Designing a minibinder against the phosphohistidine phosphatase SixA

The target was SixA from Ignavibacteriota: MLLYIVRHGIAERPNGFMQDRDRSLTEEGKTIVSQLGKALFKKGVHPDAIITSPYLRAKQTADLLAAGLNPPSIVEVDDRLKPNSTPALLQEILMEHSGAESIMIVSHEPAVSDFATALCANNADRVYGFSPSSVCCVVIESIPTIRGSLYWFESAEEIIRSMS

The starting binder was: SEQAEVAKKVSELEAQFDALRGSGDSNLEKKKRSEAAMKVIEGLMEKYSKNPAAVFGFLMVYYKFRFLARKAGHLAAWEEAKRKGIPVN

Backbone model:
Amino acid sequence: MLLYIVRHGIAERPNGFMQDRDRSLTEEGKTIVSQLGKALFKKGVHPDAIITSPYLRAKQTADLLAAGLNPPSIVEVDDRLKPNSTPALLQEILMEHSGAESIMIVSHEPAVSDFATALCANNADRVYGFSPSSVCCVVIESIPTIRGSLYWFESAEEIIRSMS
Amino acid sequence: SEQAEVAKKVSELEAQFDALRGSGDSNLEKKKRSEAAMKVIEGLMEKYSKNPAAVFGFLMVYYKFRFLARKAGHLAAWEEAKRKGIPVN
């Protein structure tokens, strides 16, 4: 199974008038994510499903990425991918999707870095830091015991530029 | 033994899943057959309900068929919309 770990796109700054879950992508963030979805399709990235945090900025990221694919991937909302997610919660999600050949998850820092660190023990010296809309591709070698190896890890800009 | 019986049934269901996923069946047929397999597996989980290891083994195969049913259903809906000229996203 291929797992694509995605940090949500560039979001509006927090303010005292909205809940964090309702913070949306900026217009720049939406543009980059839309370009990223098309570039991912050219790169041969076509997940069987995109599973996203219910937080608006993550849901918007997932929907825009799905729209860049043909046919569009299923978009599923899963509360376990909210900002306080953990590798153990990811393992539950992967178990429930063990029939998939590839899945993409959209979540938040620091959870996405924690996922990459937990999965890719064979690259223990690598520091995982996700910029907005960056994508980490992991080959999952074992389920239900979560184990994998890093295939590639790129920023949105790197992916978009390489597919231009 | 019960362990051997369960392992054999799980192995047979896993082979059935692999064959269905890789088949040339339509997406509607894959959805239908996956849902039928899920019902069979639900019965097995009930039959072996006092054996947690057996239930876990069947649950793992149940998840495989459930995902195939969802994917096939999604693709079938997309194929139908495309055939009718309805915009899809």

Every structure and outcome described here came from computer prediction, and none was confirmed by experiment.

1. The first design put Phe56Val and Lys71Arg into the starting binder, which served as the template. Both sites lay on binder helix 3, where Phe56 rested against the target's Met95 and Pro144, and Lys71 formed a salt bridge with the target's Asp48. Predicted affinity was far lower, and the template stayed. No reliable complex emerged. Arginine kept the positive charge, so shrinking the aromatic ring to valine was a plausible cause, though the effects could not be separated.

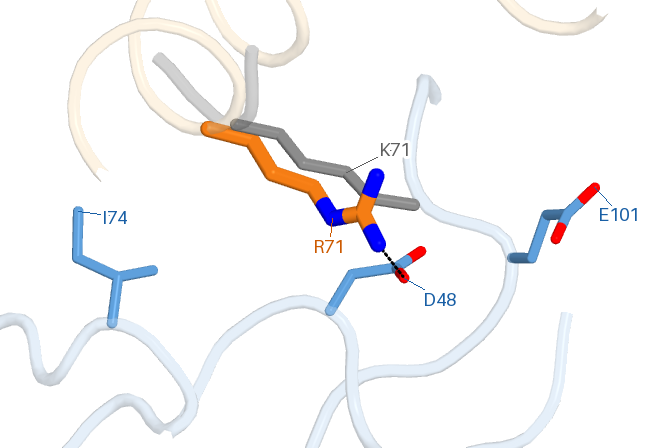
Lys71Arg near the target's Asp48, Ile74 and Glu101, with the old side chain gray, the new one orange and target residues blue. These views use one predicted model apiece and draw its polar contacts as dashes; the text follows the consensus of the predictions, so the two can differ.

2. Next came Gly22Ala and His74Tyr. Gly22, on helix 1, had no lasting contact with the target, while His74, on helix 3, hydrogen-bonded to the backbone of the target's Pro72 and leaned on its Ile74. This design was expected to be a stronger binder and became the template. Tyr74 kept both interactions and also packed against Pro72, while Ala22 stayed clear of the target. The larger ring may have covered this nonpolar loop better, and alanine may have steadied its helix.

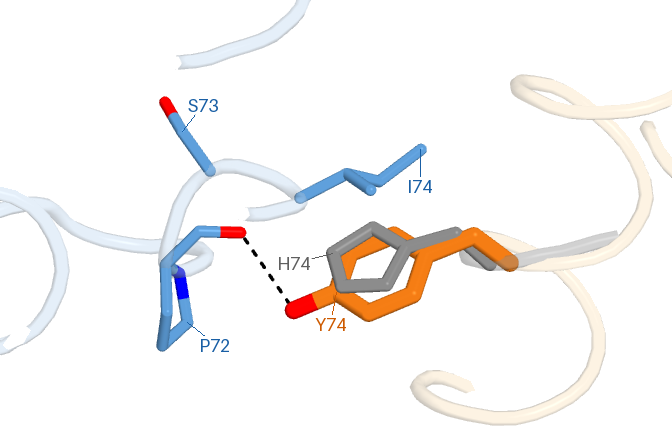
His74Tyr beside the target's Pro72, Ser73 and Ile74.

3. Lys64Gln and Lys71Asn replaced two lysines on helix 3, the first lying against the target's Gly99 and the second paired with its Asp48. Predicted affinity was much lower, so neither mutation was kept. The binder could not be placed with confidence. Both replacements were neutral and shorter, and may have offered too little nonpolar chain to lie along the target's loops.

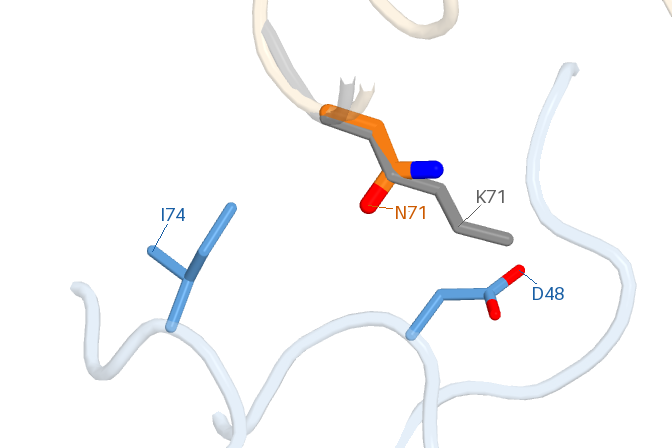
Lys71Asn, overlaid on the template's pose, near the target's Asp48 and Ile74.

4. Met60Glu and Phe67Tyr altered the middle of helix 3. Met60 touched the target's Met95, and Phe67 nestled among its Asp48, Ala49, His97, Gly99 and Ala100. The result was expected to be a far weaker binder and was set aside. Its position on the target was uncertain. A charge against methionine could have been costly, as could an extra hydroxyl in the close surroundings of Phe67.

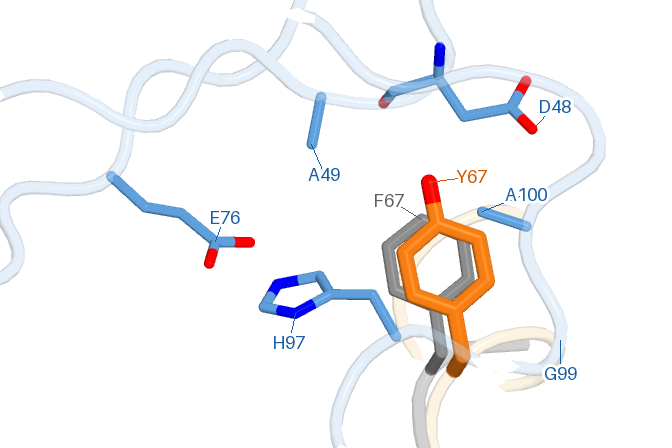
Phe67Tyr among the target's Asp48, Ala49, Glu76, His97, Gly99 and Ala100.

5. Asp18Lys changed a helix 1 residue with no regular target contact, and Lys71Leu replaced the lysine that paired with the target's Asp48. Predicted affinity was higher, making this the new template. Leu71 still packed against Asp48, and Lys18 gained no steady partner. The salt bridge was therefore dispensable here. Exposed charge pairs often contribute little, and leucine suits a helix well, but Lys18 may also have helped by making the binder less negative near an acidic surface.

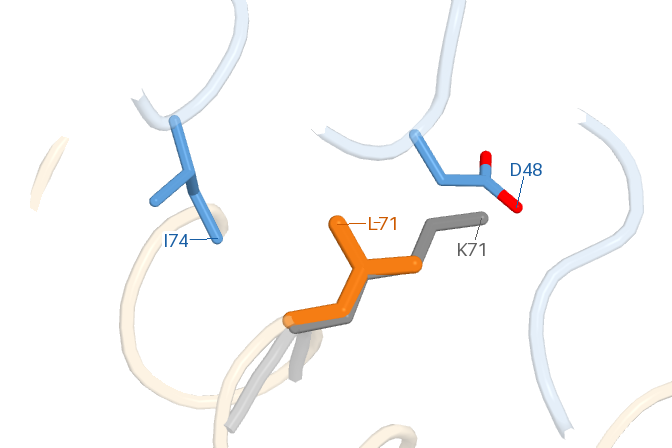
Lys71Leu next to the target's Asp48 and Ile74.

6. Gln3Glu on helix 1 and Ser34Ala on helix 2 changed residues that did not consistently touch the target. Predicted affinity was about the same, and the template was retained. Neither new side chain engaged the target, which probably explained the lack of effect.

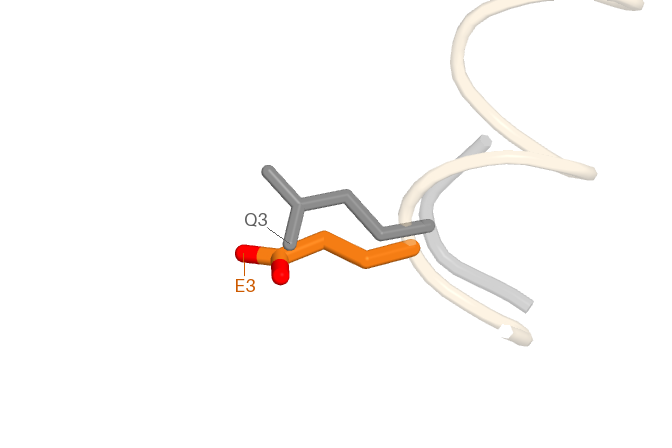
Gln3Glu, with no target residue close enough to be drawn.

7. Phe17Glu and Trp78Leu exchanged two aromatic residues. Phe17, on helix 1, lay over the target's Gly99, and Trp78, on helix 3, covered its Pro71 and Pro72. The design was expected to be a much weaker binder and was dropped. No dependable binding arrangement was found. Flat rings pack well against glycine backbone and proline rings, so either replacement could have removed useful surface.

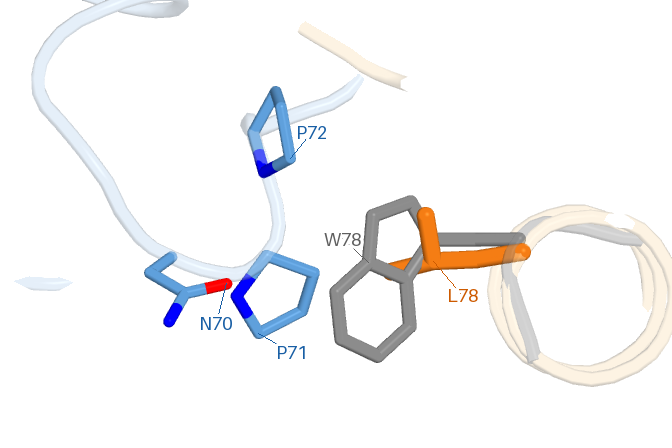
Trp78Leu, overlaid on the template's pose, beside the target's Asn70, Pro71 and Pro72.

8. Phe17His and Arg21Ile both fell on helix 1. Phe17 contacted the target's Gly99, while Arg21 hydrogen-bonded to that glycine's backbone and formed a salt bridge with the target's Glu101. Predicted affinity was far lower, and the template stood. The modelled complex was too uncertain to read contacts from. Isoleucine could supply neither of arginine's polar interactions, and histidine offered a smaller, more polar ring, so helix 1 may have lost its hold on this loop.

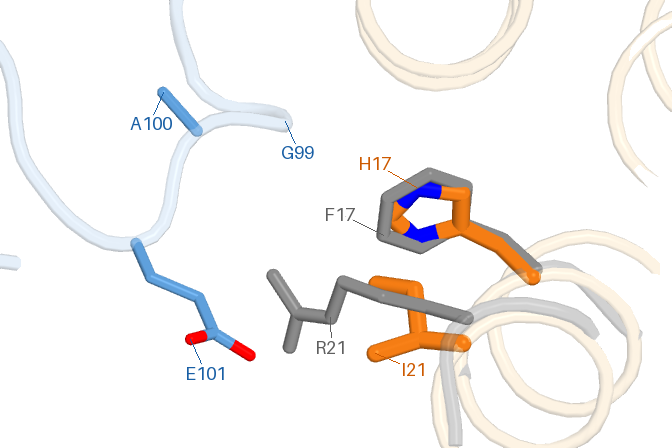
Arg21Ile and Phe17His, overlaid on the template's pose, by the target's Gly99, Ala100 and Glu101.

9. Phe67Lys and Arg70Leu replaced the ring lodged between the target's Ala49 and Ala100 and the arginine that formed a salt bridge with its Glu76. This pair was expected to give a far weaker binder and went no further. The binder found no well-defined position. A flexible, charged lysine was probably a poor substitute for the ring, and leucine could not pair with glutamate.

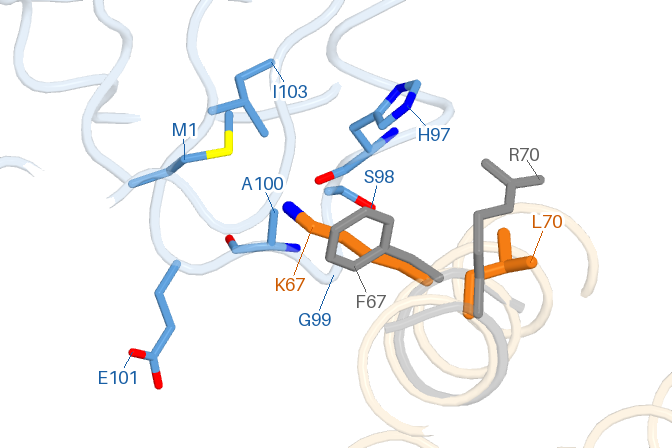
Phe67Lys and Arg70Leu, overlaid on the template's pose, near the target's His97 to Glu101.

10. Phe56Tyr and Trp78Arg changed opposite ends of the contact face of helix 3. Phe56 met the target's Met95 and Pro144, and Trp78 its Pro71 and Pro72. Predicted affinity was again much lower, leaving the template in place. The prediction did not settle on a complex. Both mutations brought polar groups to nonpolar patches, a likely penalty, although tyrosine alone might have been tolerated.

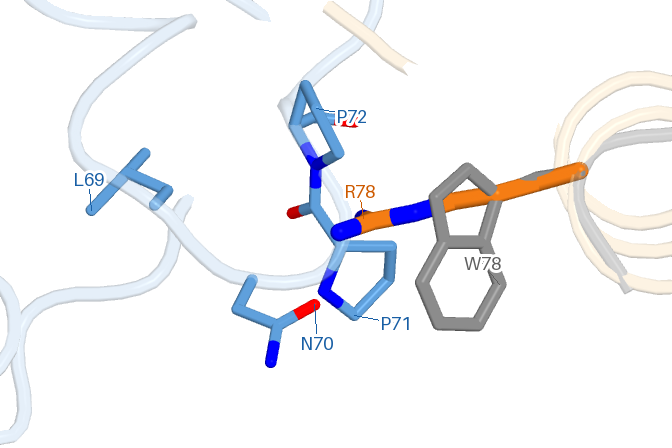
Trp78Arg, overlaid on the template's pose, near the target's Leu69, Asn70, Pro71 and Pro72.

11. Arg21Leu and Phe67Gly changed two binder residues that converged on the target's Gly99, with Arg21 also reaching Glu101 and Phe67 also reaching Asp48, Ala49, His97 and Ala100. The design was expected to be a far weaker binder and was discarded. No credible docking remained. Glycine presumably left a gap and loosened the helix, while leucine gave up arginine's hydrogen bond and charge.

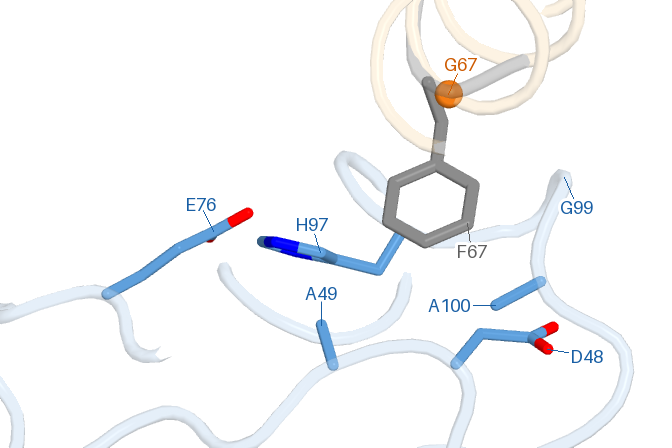
Phe67Gly, overlaid on the template's pose, among the target's Asp48, Ala49, Glu76, His97, Gly99 and Ala100.

12. Arg66Met and Phe67Leu were neighbours on helix 3. Arg66 only grazed the target's Glu96, whereas Phe67 sat at the centre of the interface. Predicted affinity was much lower, and the template was unchanged. The binder's placement was unreliable. Given how little Arg66 touched, the likelier cause was that leucine, although hydrophobic, could not reproduce the flat shape of phenylalanine.

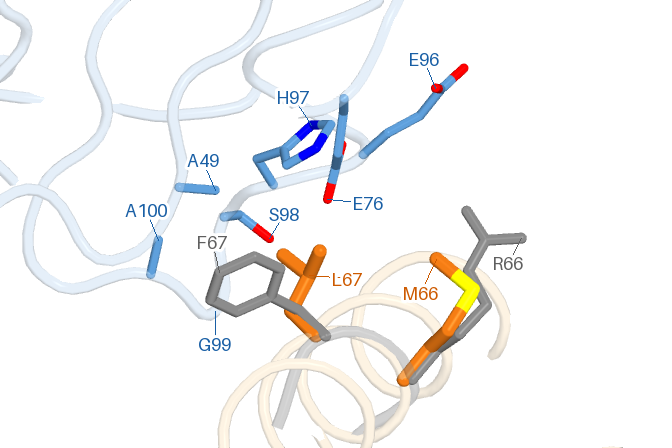
Phe67Leu and Arg66Met, overlaid on the template's pose, near the target's Ala49, Glu76 and Glu96 to Ala100.

13. Ser34Ala returned, this time with Arg66Asn. Ser34 had no stable target contact, and Arg66 just brushed the target's Glu96. The design was expected to be a stronger binder and took over as the template. Neither Ala34 nor Asn66 touched the target steadily, so the contacts did not explain the gain. Design 6, which carried Ser34Ala to no net effect, pointed tentatively to Asn66, but that mutation was never tried alone.

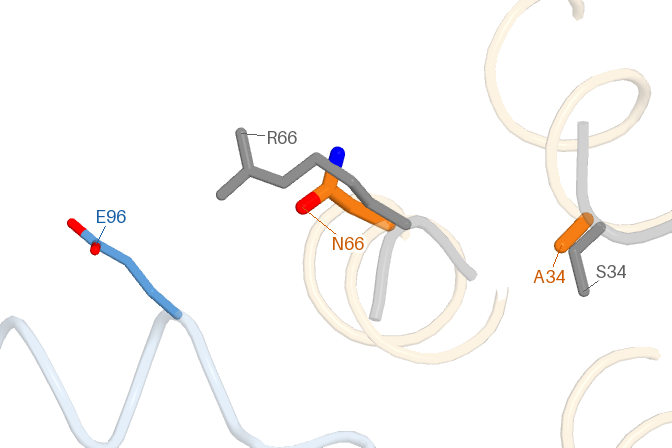
Arg66Asn and Ser34Ala, with the target's Glu96.

14. Phe67Tyr was now combined with Arg70Gln. Phe67 still sat between the target's Asp48–Ala49 segment and its His97–Ala100 stretch, and Arg70 still paired with its Glu76. Predicted affinity was far lower, and the mutations were rejected. There was no trustworthy complex to inspect. Tyrosine had also featured in design 4, suggesting that its hydroxyl fitted poorly, though the loss of arginine's charge could equally have mattered here.

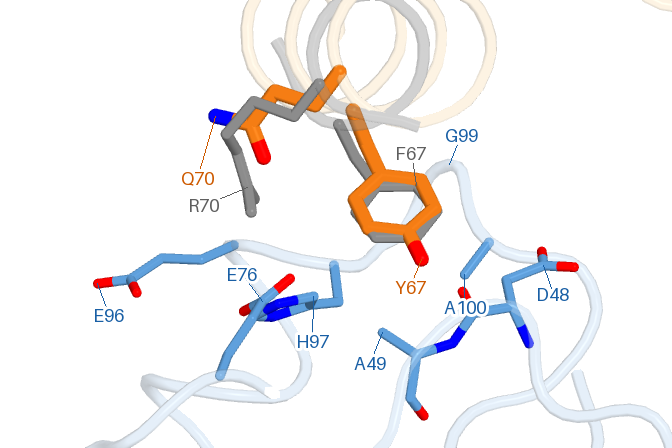
Phe67Tyr and Arg70Gln near the target's Asp48, Ala49, Glu76, His97, Gly99 and Ala100.

15. Met60Leu changed a residue resting on the target's Met95 and Pro144, and Asn89Gln changed the binder's last residue, which skimmed the target's Pro72. Predicted affinity was essentially unchanged, so the template remained. Leu60 kept both of methionine's partners, while Gln89 made no persistent contact. Set beside the glutamate of design 4, this suggested that position 60 needed nonpolar bulk more than methionine in particular.

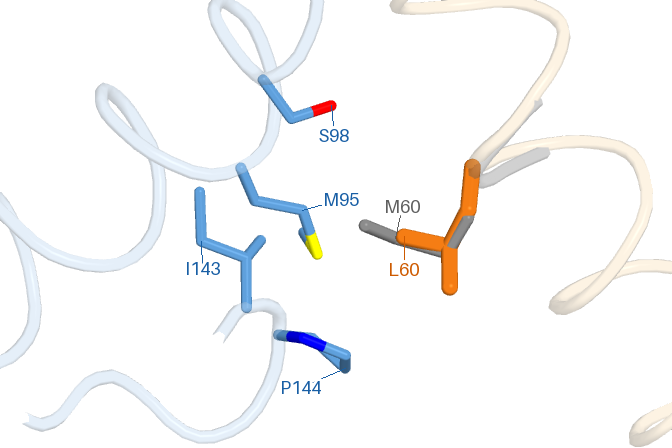
Met60Leu beside the target's Met95, Ser98, Ile143 and Pro144.

16. Phe56Lys and Lys64Asn replaced the ring on the target's Met95 and Pro144 and the lysine lying along its Ser98 and Gly99. This design was expected to be a much weaker binder and was not adopted. Asn64 hydrogen-bonded to Ser98 and to the backbone of Gly99, and the binder's Met60 gained contact with the target's Ile143, but Lys56 no longer held on to the target. The new interactions apparently could not make up for the lost hydrophobic packing.

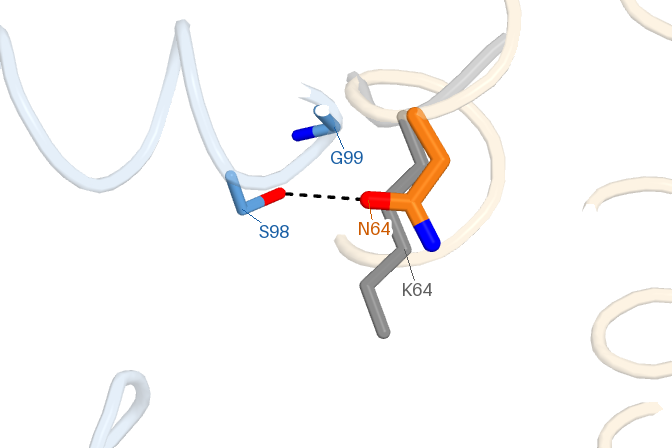
Lys64Asn beside the target's Ser98 and Gly99.

The best binder overall was design 13, which carried Asp18Lys, Gly22Ala, Ser34Ala, Arg66Asn, Lys71Leu and His74Tyr. Its interface was modelled with confidence, and its predicted affinity was far higher than that of the starting binder.

Its sequence was: SEQAEVAKKVSELEAQFKALRASGDSNLEKKKRAEAAMKVIEGLMEKYSKNPAAVFGFLMVYYKFNFLARLAGYLAAWEEAKRKGIPVN

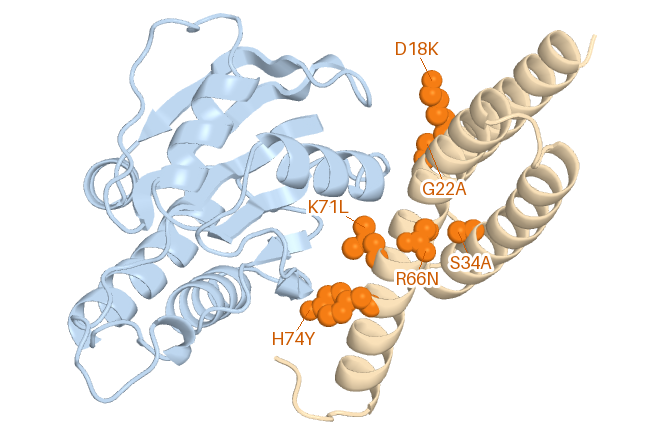
The final complex, with the target pale blue, the binder pale orange and side chains that differ from the start as orange spheres.

The predictions favored a largely nonpolar face on binder helix 3, centred on Phe67 against the target's Ala49, His97, Gly99 and Ala100. Around the target's Met95, they favored Phe56, Tyr63 and either methionine or leucine at position 60. Along its Pro71–Ile74 loop, they favored Tyr74, Leu75 and Trp78, with Leu71 nearby on Asp48. The best binder also kept Phe17 and Lys64 against the target's Gly99, Arg21 hydrogen-bonded to that glycine's backbone, and Arg70 paired with the target's Glu76. Tyr63 and Leu75 were never varied, and mutations always came in pairs, so these individual preferences were inferences.

The changes to avoid, by these predictions, were replacing Phe67, even with tyrosine or leucine, shrinking the rings at binder positions 17, 56 and 78, putting charges on the nonpolar patches, and removing Arg21 or Arg70. The charges at binder positions 66 and 71 could be given up.